Supplementary Note: Serial mutations in a nanobody against a Neisseriaceae phage tail assembly protein

Target, phage tail assembly protein from Neisseriaceae (possibly one domain of it): MAQNEAQKLQENLGVNKVIELFCPVVLADGTRLESVTMRRAKVGDLRAVSHFEGEAAQEIAMLARLCRLVPEDLEDLDLCDYRQLQEFFRTCTEPPVAAGR
Starting binder, a nanobody of 124 residues: QVQLQESGGGLVQAGGSLRLSCAASEHSDSTSTVGWFRQAPGKEREFVAAIGVSLGTTYYADSVKGRFTISRDNAKRTQYLQMSSLKPEDTAVYYCAAAELPLDDFGVEDFDYWGQGTQVTVSS

Co-folded model of the target and the binder:
Amino acid sequence: MAQNEAQKLQENLGVNKVIELFCPVVLADGTRLESVTMRRAKVGDLRAVSHFEGEAAQEIAMLARLCRLVPEDLEDLDLCDYRQLQEFFRTCTEPPVAAGR
Amino acid sequence: QVQLQESGGGLVQAGGSLRLSCAASEHSDSTSTVGWFRQAPGKEREFVAAIGVSLGTTYYADSVKGRFTISRDNAKRTQYLQMSSLKPEDTAVYYCAAAELPLDDFGVEDFDYWGQGTQVTVSS
């Protein structure tokens, strides 16, 4: 959390988005995840997940990559929070919006 | 919630082609998987094709592979089923369907929203 000063700066520049989870989860290492920071997707990310079989597996892997998590971490998310990640990813084909909203 | 409207059905001769369209309401942004099913008289509704909204992965029933193509225009929230090399056994009511979850298996119970159906009749 204190090491996220660079991430807050990137959010203010419109590069990343911090997403607060409605339903925090506990990761496999015992860490409590209350928010995720997502970066915008790049073409390399599409190539990196293309080997997974099926839309669901590829999407989960994509969203995990953008949050710097592993796919298993996302499988424990409440669907309302998963939808928040989907919404951000789907905006990545549009120019970034200014940070702060 | 999500409202689906099919169009493009009709009567066509065997060997012909037909393009079905399905438009979804602007409130469909919660949708992760869209697809087409069909139901012939006296038969169960069966899967035809699906496409993922986020990545565009396509799936087809074995009976239509190589003849049907599903596509989607995410900006218009519209999916299309291009049907070619039609056979009399393709005669059915075709249903547009949508699911909130990203799916890899396509049972009727996995889809949350359904259109009213459009008749496709393939004559010899």

Residues are numbered sequentially along each chain as shown, so the nanobody numbers follow no antibody scheme. The structures and the effects on binding alike were computed, by a structure prediction model that scored each interface, and nothing was measured. Each round was compared with the parent, meaning the best design up to that point.

The site on the target is mostly helical, with G54 in a loop. It mixes acidic residues (E55, E59, E87), basic ones (R83, R90) and greasy ones (L46, V49, I60, M62, L79, F89), along with A56, Q58, Y82 and Q86. In the starting model, CDR2 of the binder ran along target E55: the backbones of binder S54, L55, G56 and T57 all hydrogen-bonded to it, as did the side chain of binder Y59. Binder S54 also hydrogen-bonded to target E59 and R90. In CDR1, binder T31 and S32 reached target R90 and Q86. In CDR3, binder E100 formed a salt bridge with target R83, L101 lay against target L79, P102 lay against target A56, and D104 hydrogen-bonded to the backbone of target E55 and A56.

Round 1. The mutations were S30Q+L55H. In CDR1, S30 packed on target R83; in CDR2, L55 packed on target E55, Q58, E59 and F89, and its backbone bonded to E55. The pair was predicted to impair binding, and the parent was kept. Neither new side chain was placed reliably. Histidine is more polar than leucine and may have suited the greasy part of this contact less well, but the two effects were not separated.

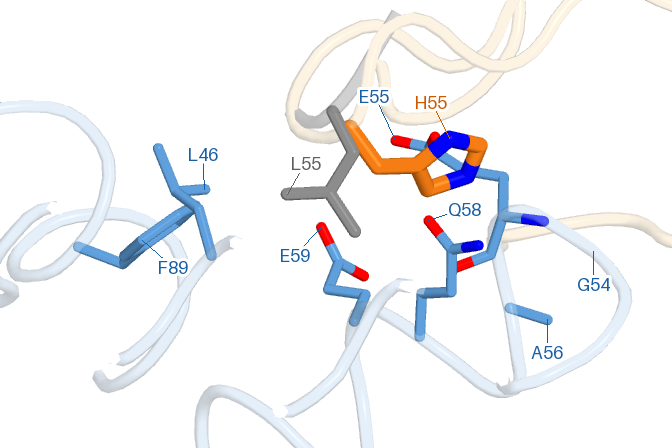
Close-up of L55H laid onto the earlier design's pose, with the old side chain in gray, the new one in orange and target residues including E55, Q58, E59 and F89 in blue. Here and below, any dashes link polar atoms that lie close in one sampled model; the text goes by what most predictions agree on, which may be fewer bonds.

Round 2. The mutation was T31D, in CDR1, where the backbone of T31 hydrogen-bonded to target R90. Binding was predicted to stay about the same, so the parent did not change. The model gave no dependable contacts for D31. Since the known contact came from the backbone, the side chain may matter little here.

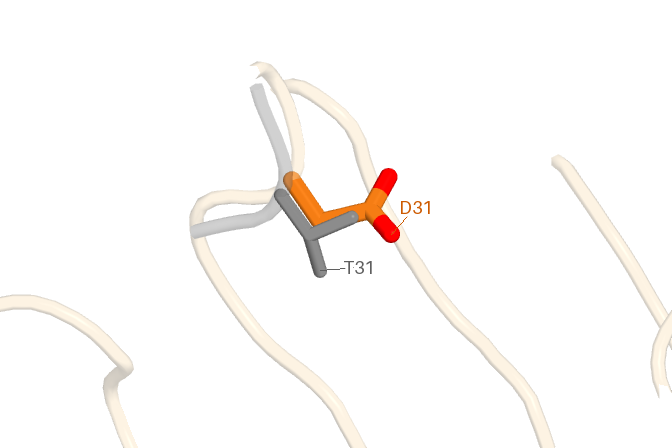
Close-up of T31D, with no target residue close enough to be drawn.

Round 3. The mutations were S54F+E100L. S54 made hydrogen bonds to target E55, E59 and R90 and packed on E59 and F89, while E100 held its salt bridge with target R83. Together they were predicted to impair binding, and the parent stood. Neither replacement had a trustworthy position. Leucine carries no charge and could not have kept the salt bridge, which is a likely part of the loss, though this round could not apportion it.

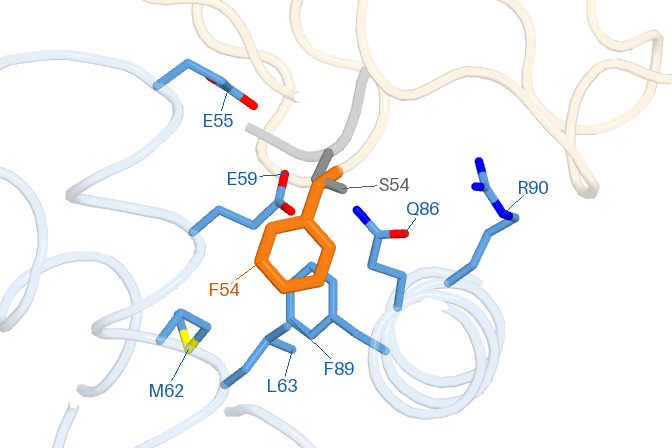
Close-up of S54F, with target residues including E55, E59, Q86, F89 and R90.

Round 4. The mutation was S54F alone, in the same parent, with E100 left in place. It replaced the small polar residue that bonded to target E55, E59 and R90. This too was predicted to impair binding, and the parent was retained. The contacts of F54 could not be read with confidence. Phenylalanine's side chain cannot hydrogen-bond, so lost polar contacts with E59 and R90 are a plausible cause.

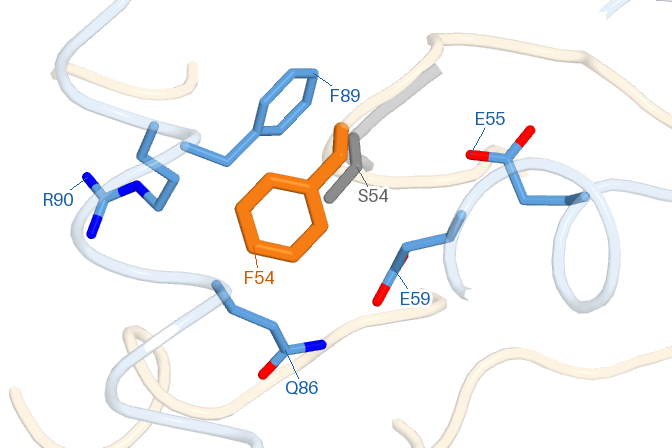
Close-up of S54F, with target residues E55, E59, Q86, F89 and R90.

Round 5. The mutation was P102Y, in CDR3, where P102 packed on target A56. It was predicted to impair binding, leaving the parent as it was. The tyrosine had no well-defined position in the model. It is much larger than proline, and may have been too bulky for this spot.

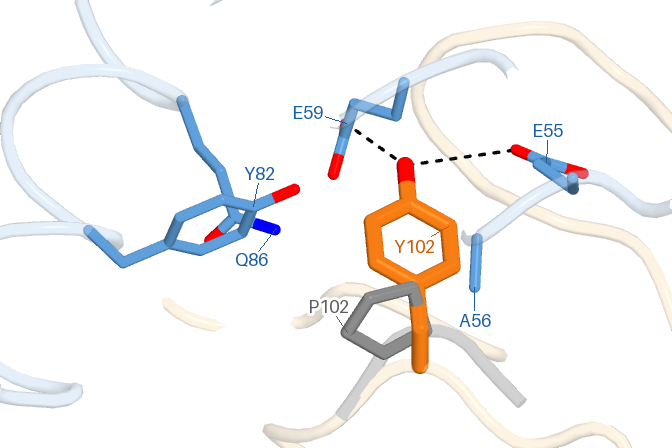
Close-up of P102Y, with target residues E55, A56, E59, Y82 and Q86.

Round 6. The mutations were G52P+D104S. G52, in CDR2, made only slight contact with target E55; D104, in CDR3, packed on target G54 and hydrogen-bonded to the backbone of E55 and A56. The model predicted the pair to impair binding, and neither was carried forward. No firm contacts were seen for either new residue. Serine is shorter than aspartate and uncharged, which may have weakened the hold on the backbone, but the proline could equally have been responsible.

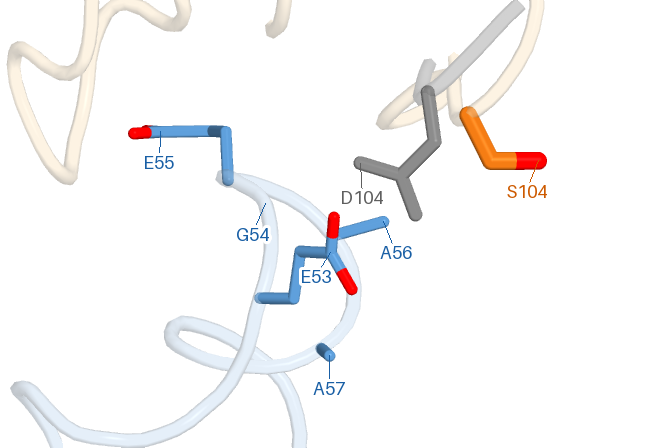
Close-up of D104S laid onto the earlier design's pose, with target residues E53, G54, E55, A56 and A57.

Round 7. The mutations were L55F+L103I. L55 packed on target E55, Q58, E59 and F89, with a backbone hydrogen bond to E55; L103, in CDR3, had no lasting contact with the target. Together they were predicted to improve binding, and the double mutant became the parent. F55 kept the earlier contacts and added target L46, V49 and M62, while I103 still touched nothing steadily. The backbone of V53 gained a hydrogen bond to target E55, and D104 lost both of its own. The larger, aromatic F55 probably filled more of the greasy surface, although L103I was never tested apart from it.

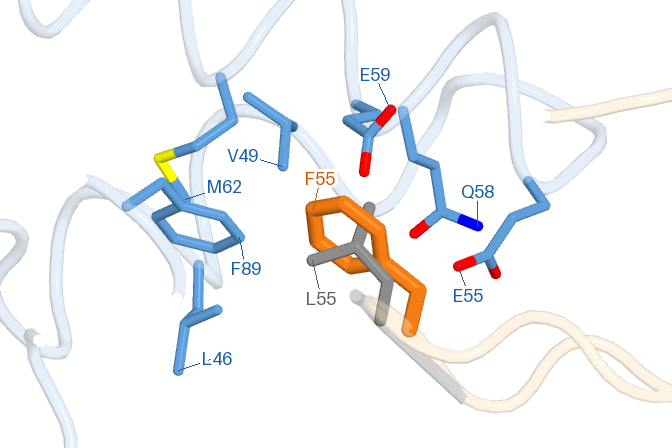
Close-up of L55F, with target residues L46, V49, E55, Q58, E59, M62 and F89.

Round 8. The mutation was S54F, now beside F55. S54 still hydrogen-bonded to target E55, E59 and R90. Once more the change was predicted to impair binding, and the parent was unchanged. F54 kept the backbone bond to E55 and packed on target E59, F89 and R90; S32 gained a hydrogen bond to E59, and V53 lost its packing on R90. Giving up the serine's polar contacts may have cost more than the new packing returned.

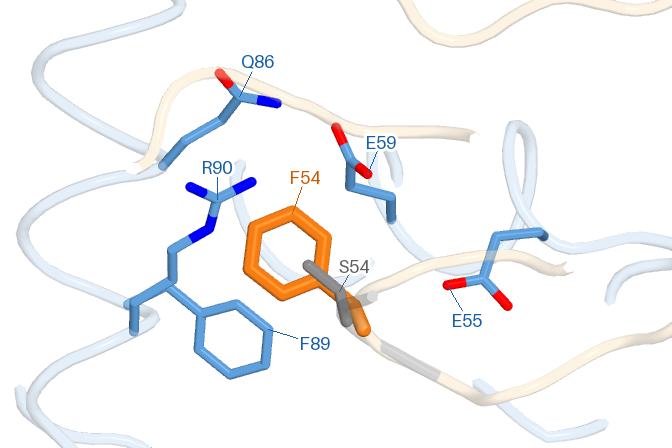
Close-up of S54F, with target residues E55, E59, Q86, F89 and R90.

Round 9. The mutation was T31I, at the CDR1 position whose backbone bonded to target R90. Binding was predicted to be essentially unaffected, and the parent stayed in place. The backbone bond to R90 persisted. That fits a position where the side chain has little role, whether acidic, as in T31D, or greasy.

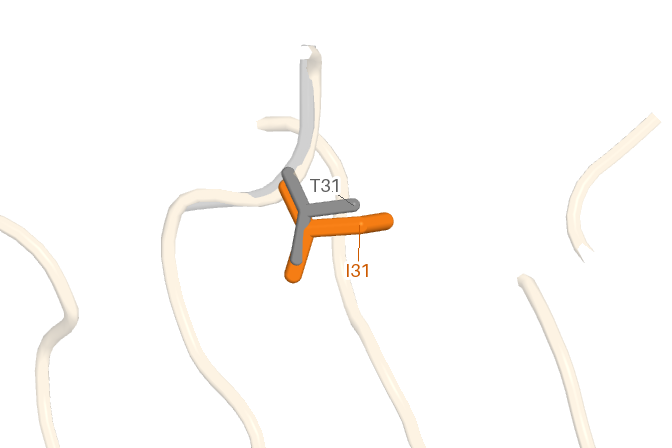
Close-up of T31I, with no target residue close enough to be drawn.

Round 10. The mutation was F55K. F55 packed on target L46, V49, E55, Q58, E59, M62 and F89. The lysine was predicted to impair binding strongly, and the parent kept F55. Its contacts were not resolved. Although target E55 and E59 are acidic, a charged chain is probably a poor replacement for an aromatic ring among greasy residues.

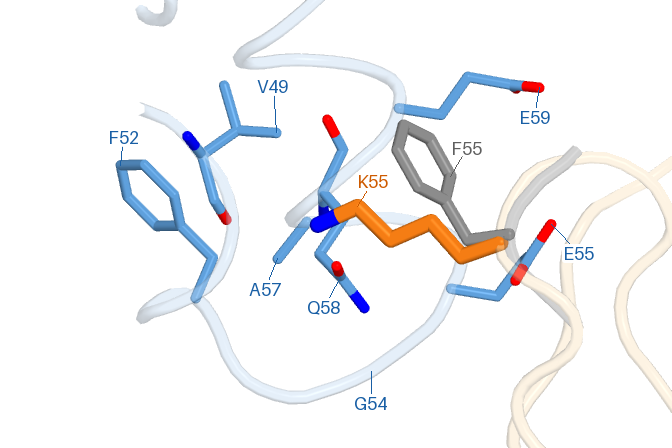
Close-up of F55K laid onto the earlier design's pose, with target residues including V49, E55, Q58 and E59.

Round 11. The mutations were T31E+F55E. T31 offered its backbone bond to target R90, and F55 its broad packing around target L46, V49, M62 and F89. A strong impairment of binding was predicted, and the parent remained. Neither glutamate could be placed with certainty. Putting a negative charge in the F55 pocket is the likelier fault, since T31 had tolerated aspartate, but the pair was not split.

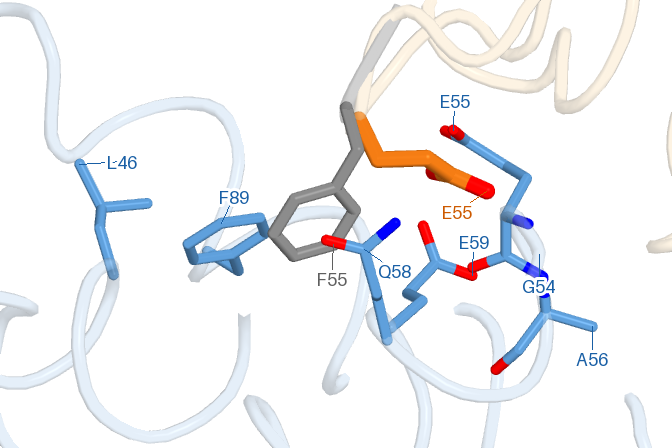
Close-up of F55E laid onto the earlier design's pose, with target residues including L46, E55, Q58, E59 and F89.

Round 12. The mutation was F55H, at the same CDR2 position and against the same greasy contacts. Histidine was predicted to impair binding strongly, so F55 was kept. The model left its contacts uncertain. Histidine is aromatic but smaller and more polar than phenylalanine, which suggests that a ring alone is not enough here.

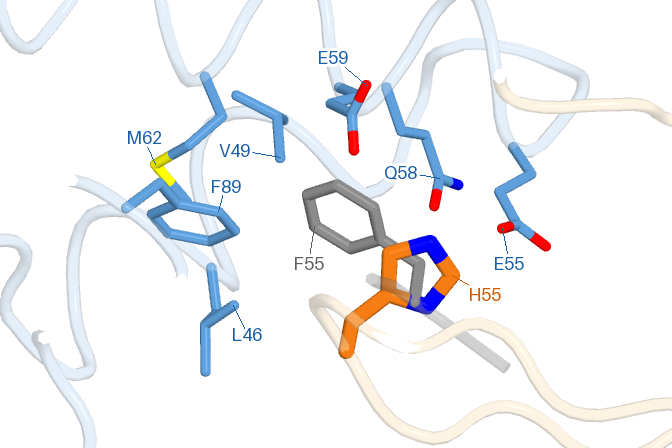
Close-up of F55H, with target residues L46, V49, E55, Q58, E59, M62 and F89.

Round 13. The mutation was D104W, in CDR3. In this parent D104 no longer had a steady contact with the target. The tryptophan was predicted to improve binding, and D104W joined the parent. W104 packed on target A56 and I60. A large aromatic side chain probably used this greasy patch better than a charged one that was touching little.

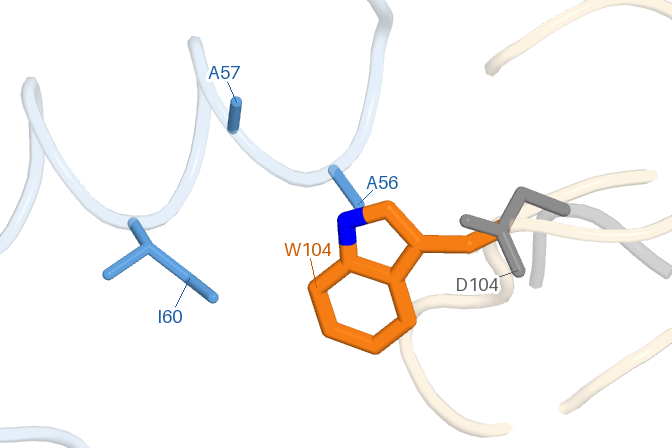
Close-up of D104W, with target residues A56, A57 and I60.

Round 14. The mutation was G52L, in CDR2, where G52 only grazed target E55. It was predicted to impair binding strongly, and glycine stayed in the parent. No reliable contacts were modelled for L52. Glycine has no side chain, and there may be no room for one here.

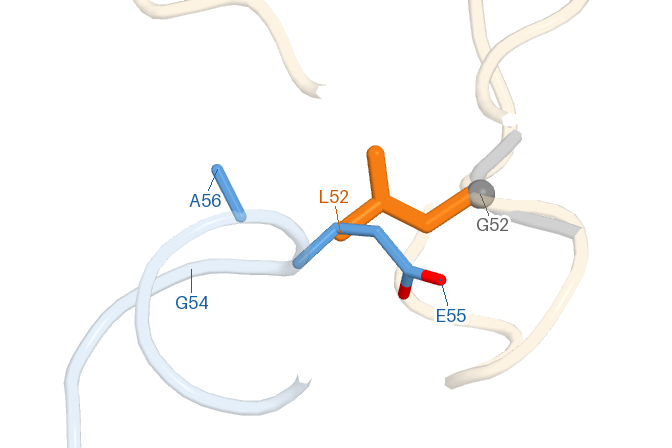
Close-up of G52L laid onto the earlier design's pose, with target residues G54, E55 and A56.

Round 15. The mutation was S54F, this time in a parent carrying both F55 and W104. S54 again bonded to target E55, E59 and R90. Here it was predicted to improve binding, and F54 entered the parent. It kept the backbone bond to E55 and packed on target E59, Q86, F89 and R90. Around it, S32 switched its hydrogen bond from target Q86 to E59, the backbone of E100 bonded to Q86, L101 packed on Y82, and V53 left R90. Only W104 distinguished this parent from that of round 8, so the benefit appears to depend on it; the contacts do not show how.

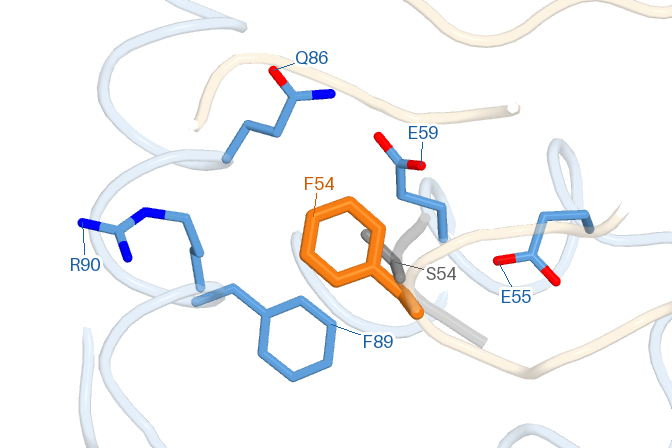
Close-up of S54F, with target residues E55, E59, Q86, F89 and R90.

Round 16. The mutations were D29F+S32G, both in CDR1. D29 lightly touched target E87 and R90, and S32 hydrogen-bonded to target E59. The two were predicted to impair binding strongly, and the parent was not altered. F29 had no steady contact, G32 merely grazed E55 and E59, and F54 lost its packing on Q86, while S30 gained packing on R90. Glycine cannot replace the serine's hydrogen bond, a probable contributor, but the share due to D29F is unknown.

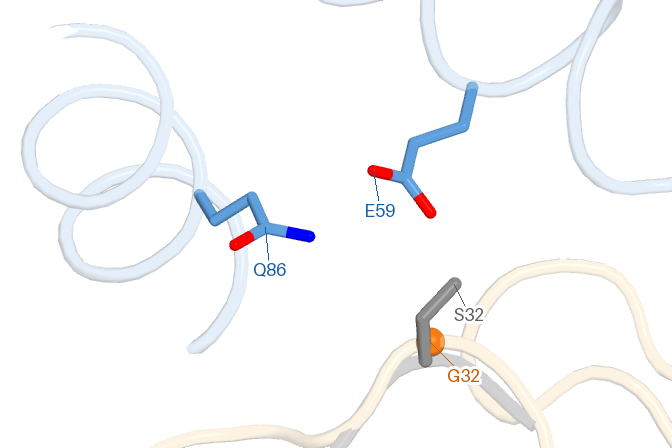
Close-up of S32G, with target residues E59 and Q86.

Round 17. The mutations were Y59V+L101P. Y59, in CDR2, packed on target E55 and hydrogen-bonded to its backbone; L101, in CDR3, packed on target L79 and Y82. Binding was predicted to be impaired, and both original residues were kept. V59 made no steady contact and P101 only brushed L79, though S30 gained packing on R83 and P102 on I60. Valine cannot make tyrosine's hydrogen bond, which may explain part of the loss.

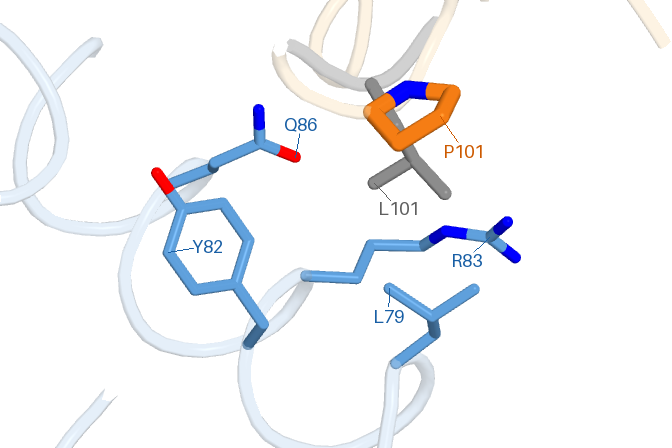
Close-up of L101P, with target residues L79, Y82, R83 and Q86.

Round 18. The mutations were D29P+F54L. D29 lay lightly against target E87 and R90, and F54 packed on target E59, Q86, F89 and R90. The prediction was a strong impairment of binding, and the parent held. L54 kept its backbone bond to E55 and its packing on E59 and F89 but lost Q86 and R90; P29 touched nothing steadily. Leucine, smaller and not aromatic, probably covers less here, but D29P may also have contributed.

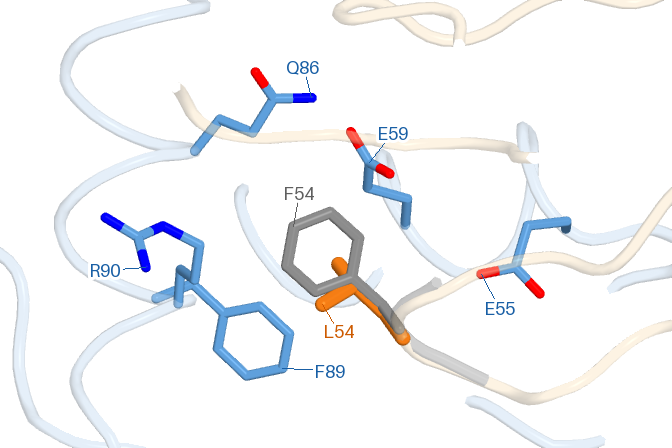
Close-up of F54L, with target residues E55, E59, Q86, F89 and R90.

Round 19. The mutation was G52H, at the CDR2 glycine beside target E55. It was predicted to impair binding strongly, and the parent was left unchanged. The histidine's contacts were not defined. As with leucine, a side chain of any real size seems unwelcome at this position.

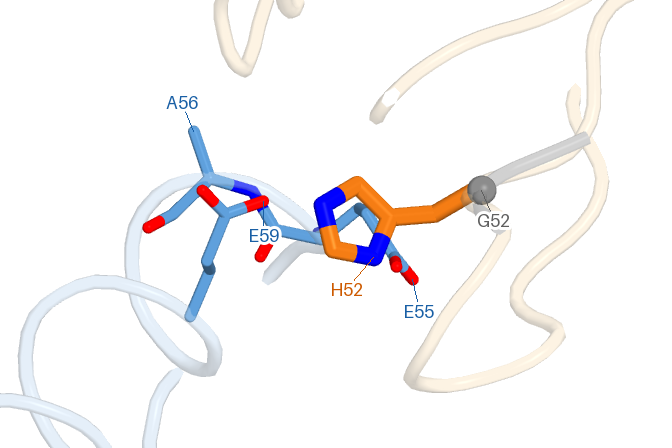
Close-up of G52H laid onto the earlier design's pose, with target residues E55, A56 and E59.

The best design overall was the parent from round 15, which differs from the start by S54F+L55F+L103I+D104W: QVQLQESGGGLVQAGGSLRLSCAASEHSDSTSTVGWFRQAPGKEREFVAAIGVFFGTTYYADSVKGRFTISRDNAKRTQYLQMSSLKPEDTAVYYCAAAELPIWDFGVEDFDYWGQGTQVTVSS

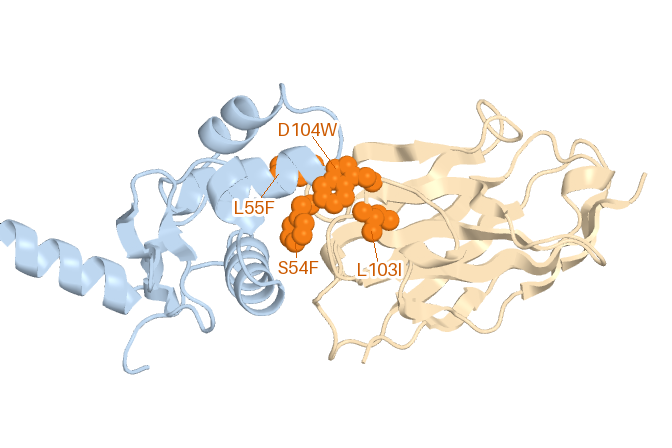
The whole final complex, with the target in pale blue, the binder in pale orange and the side chains that differ from the start as orange spheres.

This design was predicted to bind far better than the starting one, and its modelled interface is held with moderate confidence. Whether it binds in reality is unknown.

Taken together, the predictions favor a binder that lays CDR2 along target E55 and covers the greasy surface beside it. Position 55 is the clearest case: it favors a large greasy aromatic that reaches target L46, V49, M62 and F89, and lysine or histidine there was strongly disfavored. Glutamate fared as badly, though alongside T31E. Position 104 favors tryptophan against target A56 and I60. Position 54 favors phenylalanine only in the company of W104; without it, serine was preferred. Position 52 is best left as glycine, since leucine and histidine were both strongly disfavored.

Other lessons are less certain, because the mutations came in pairs. The predictions are consistent with keeping a hydrogen-bonding side chain at 32 for target E59, tyrosine at 59 for the backbone of target E55, a greasy residue at 101 for target L79 and Y82, and an acid at 100 for target R83. D29 was replaced only in pairs that did badly, so it is safer kept. P102 is preferred to tyrosine. Position 31 appears free to vary, as its contact with target R90 comes from the backbone. The main things to avoid are polar or charged side chains at 55, any bulk at 52, and judging position 54 without regard to its neighbors.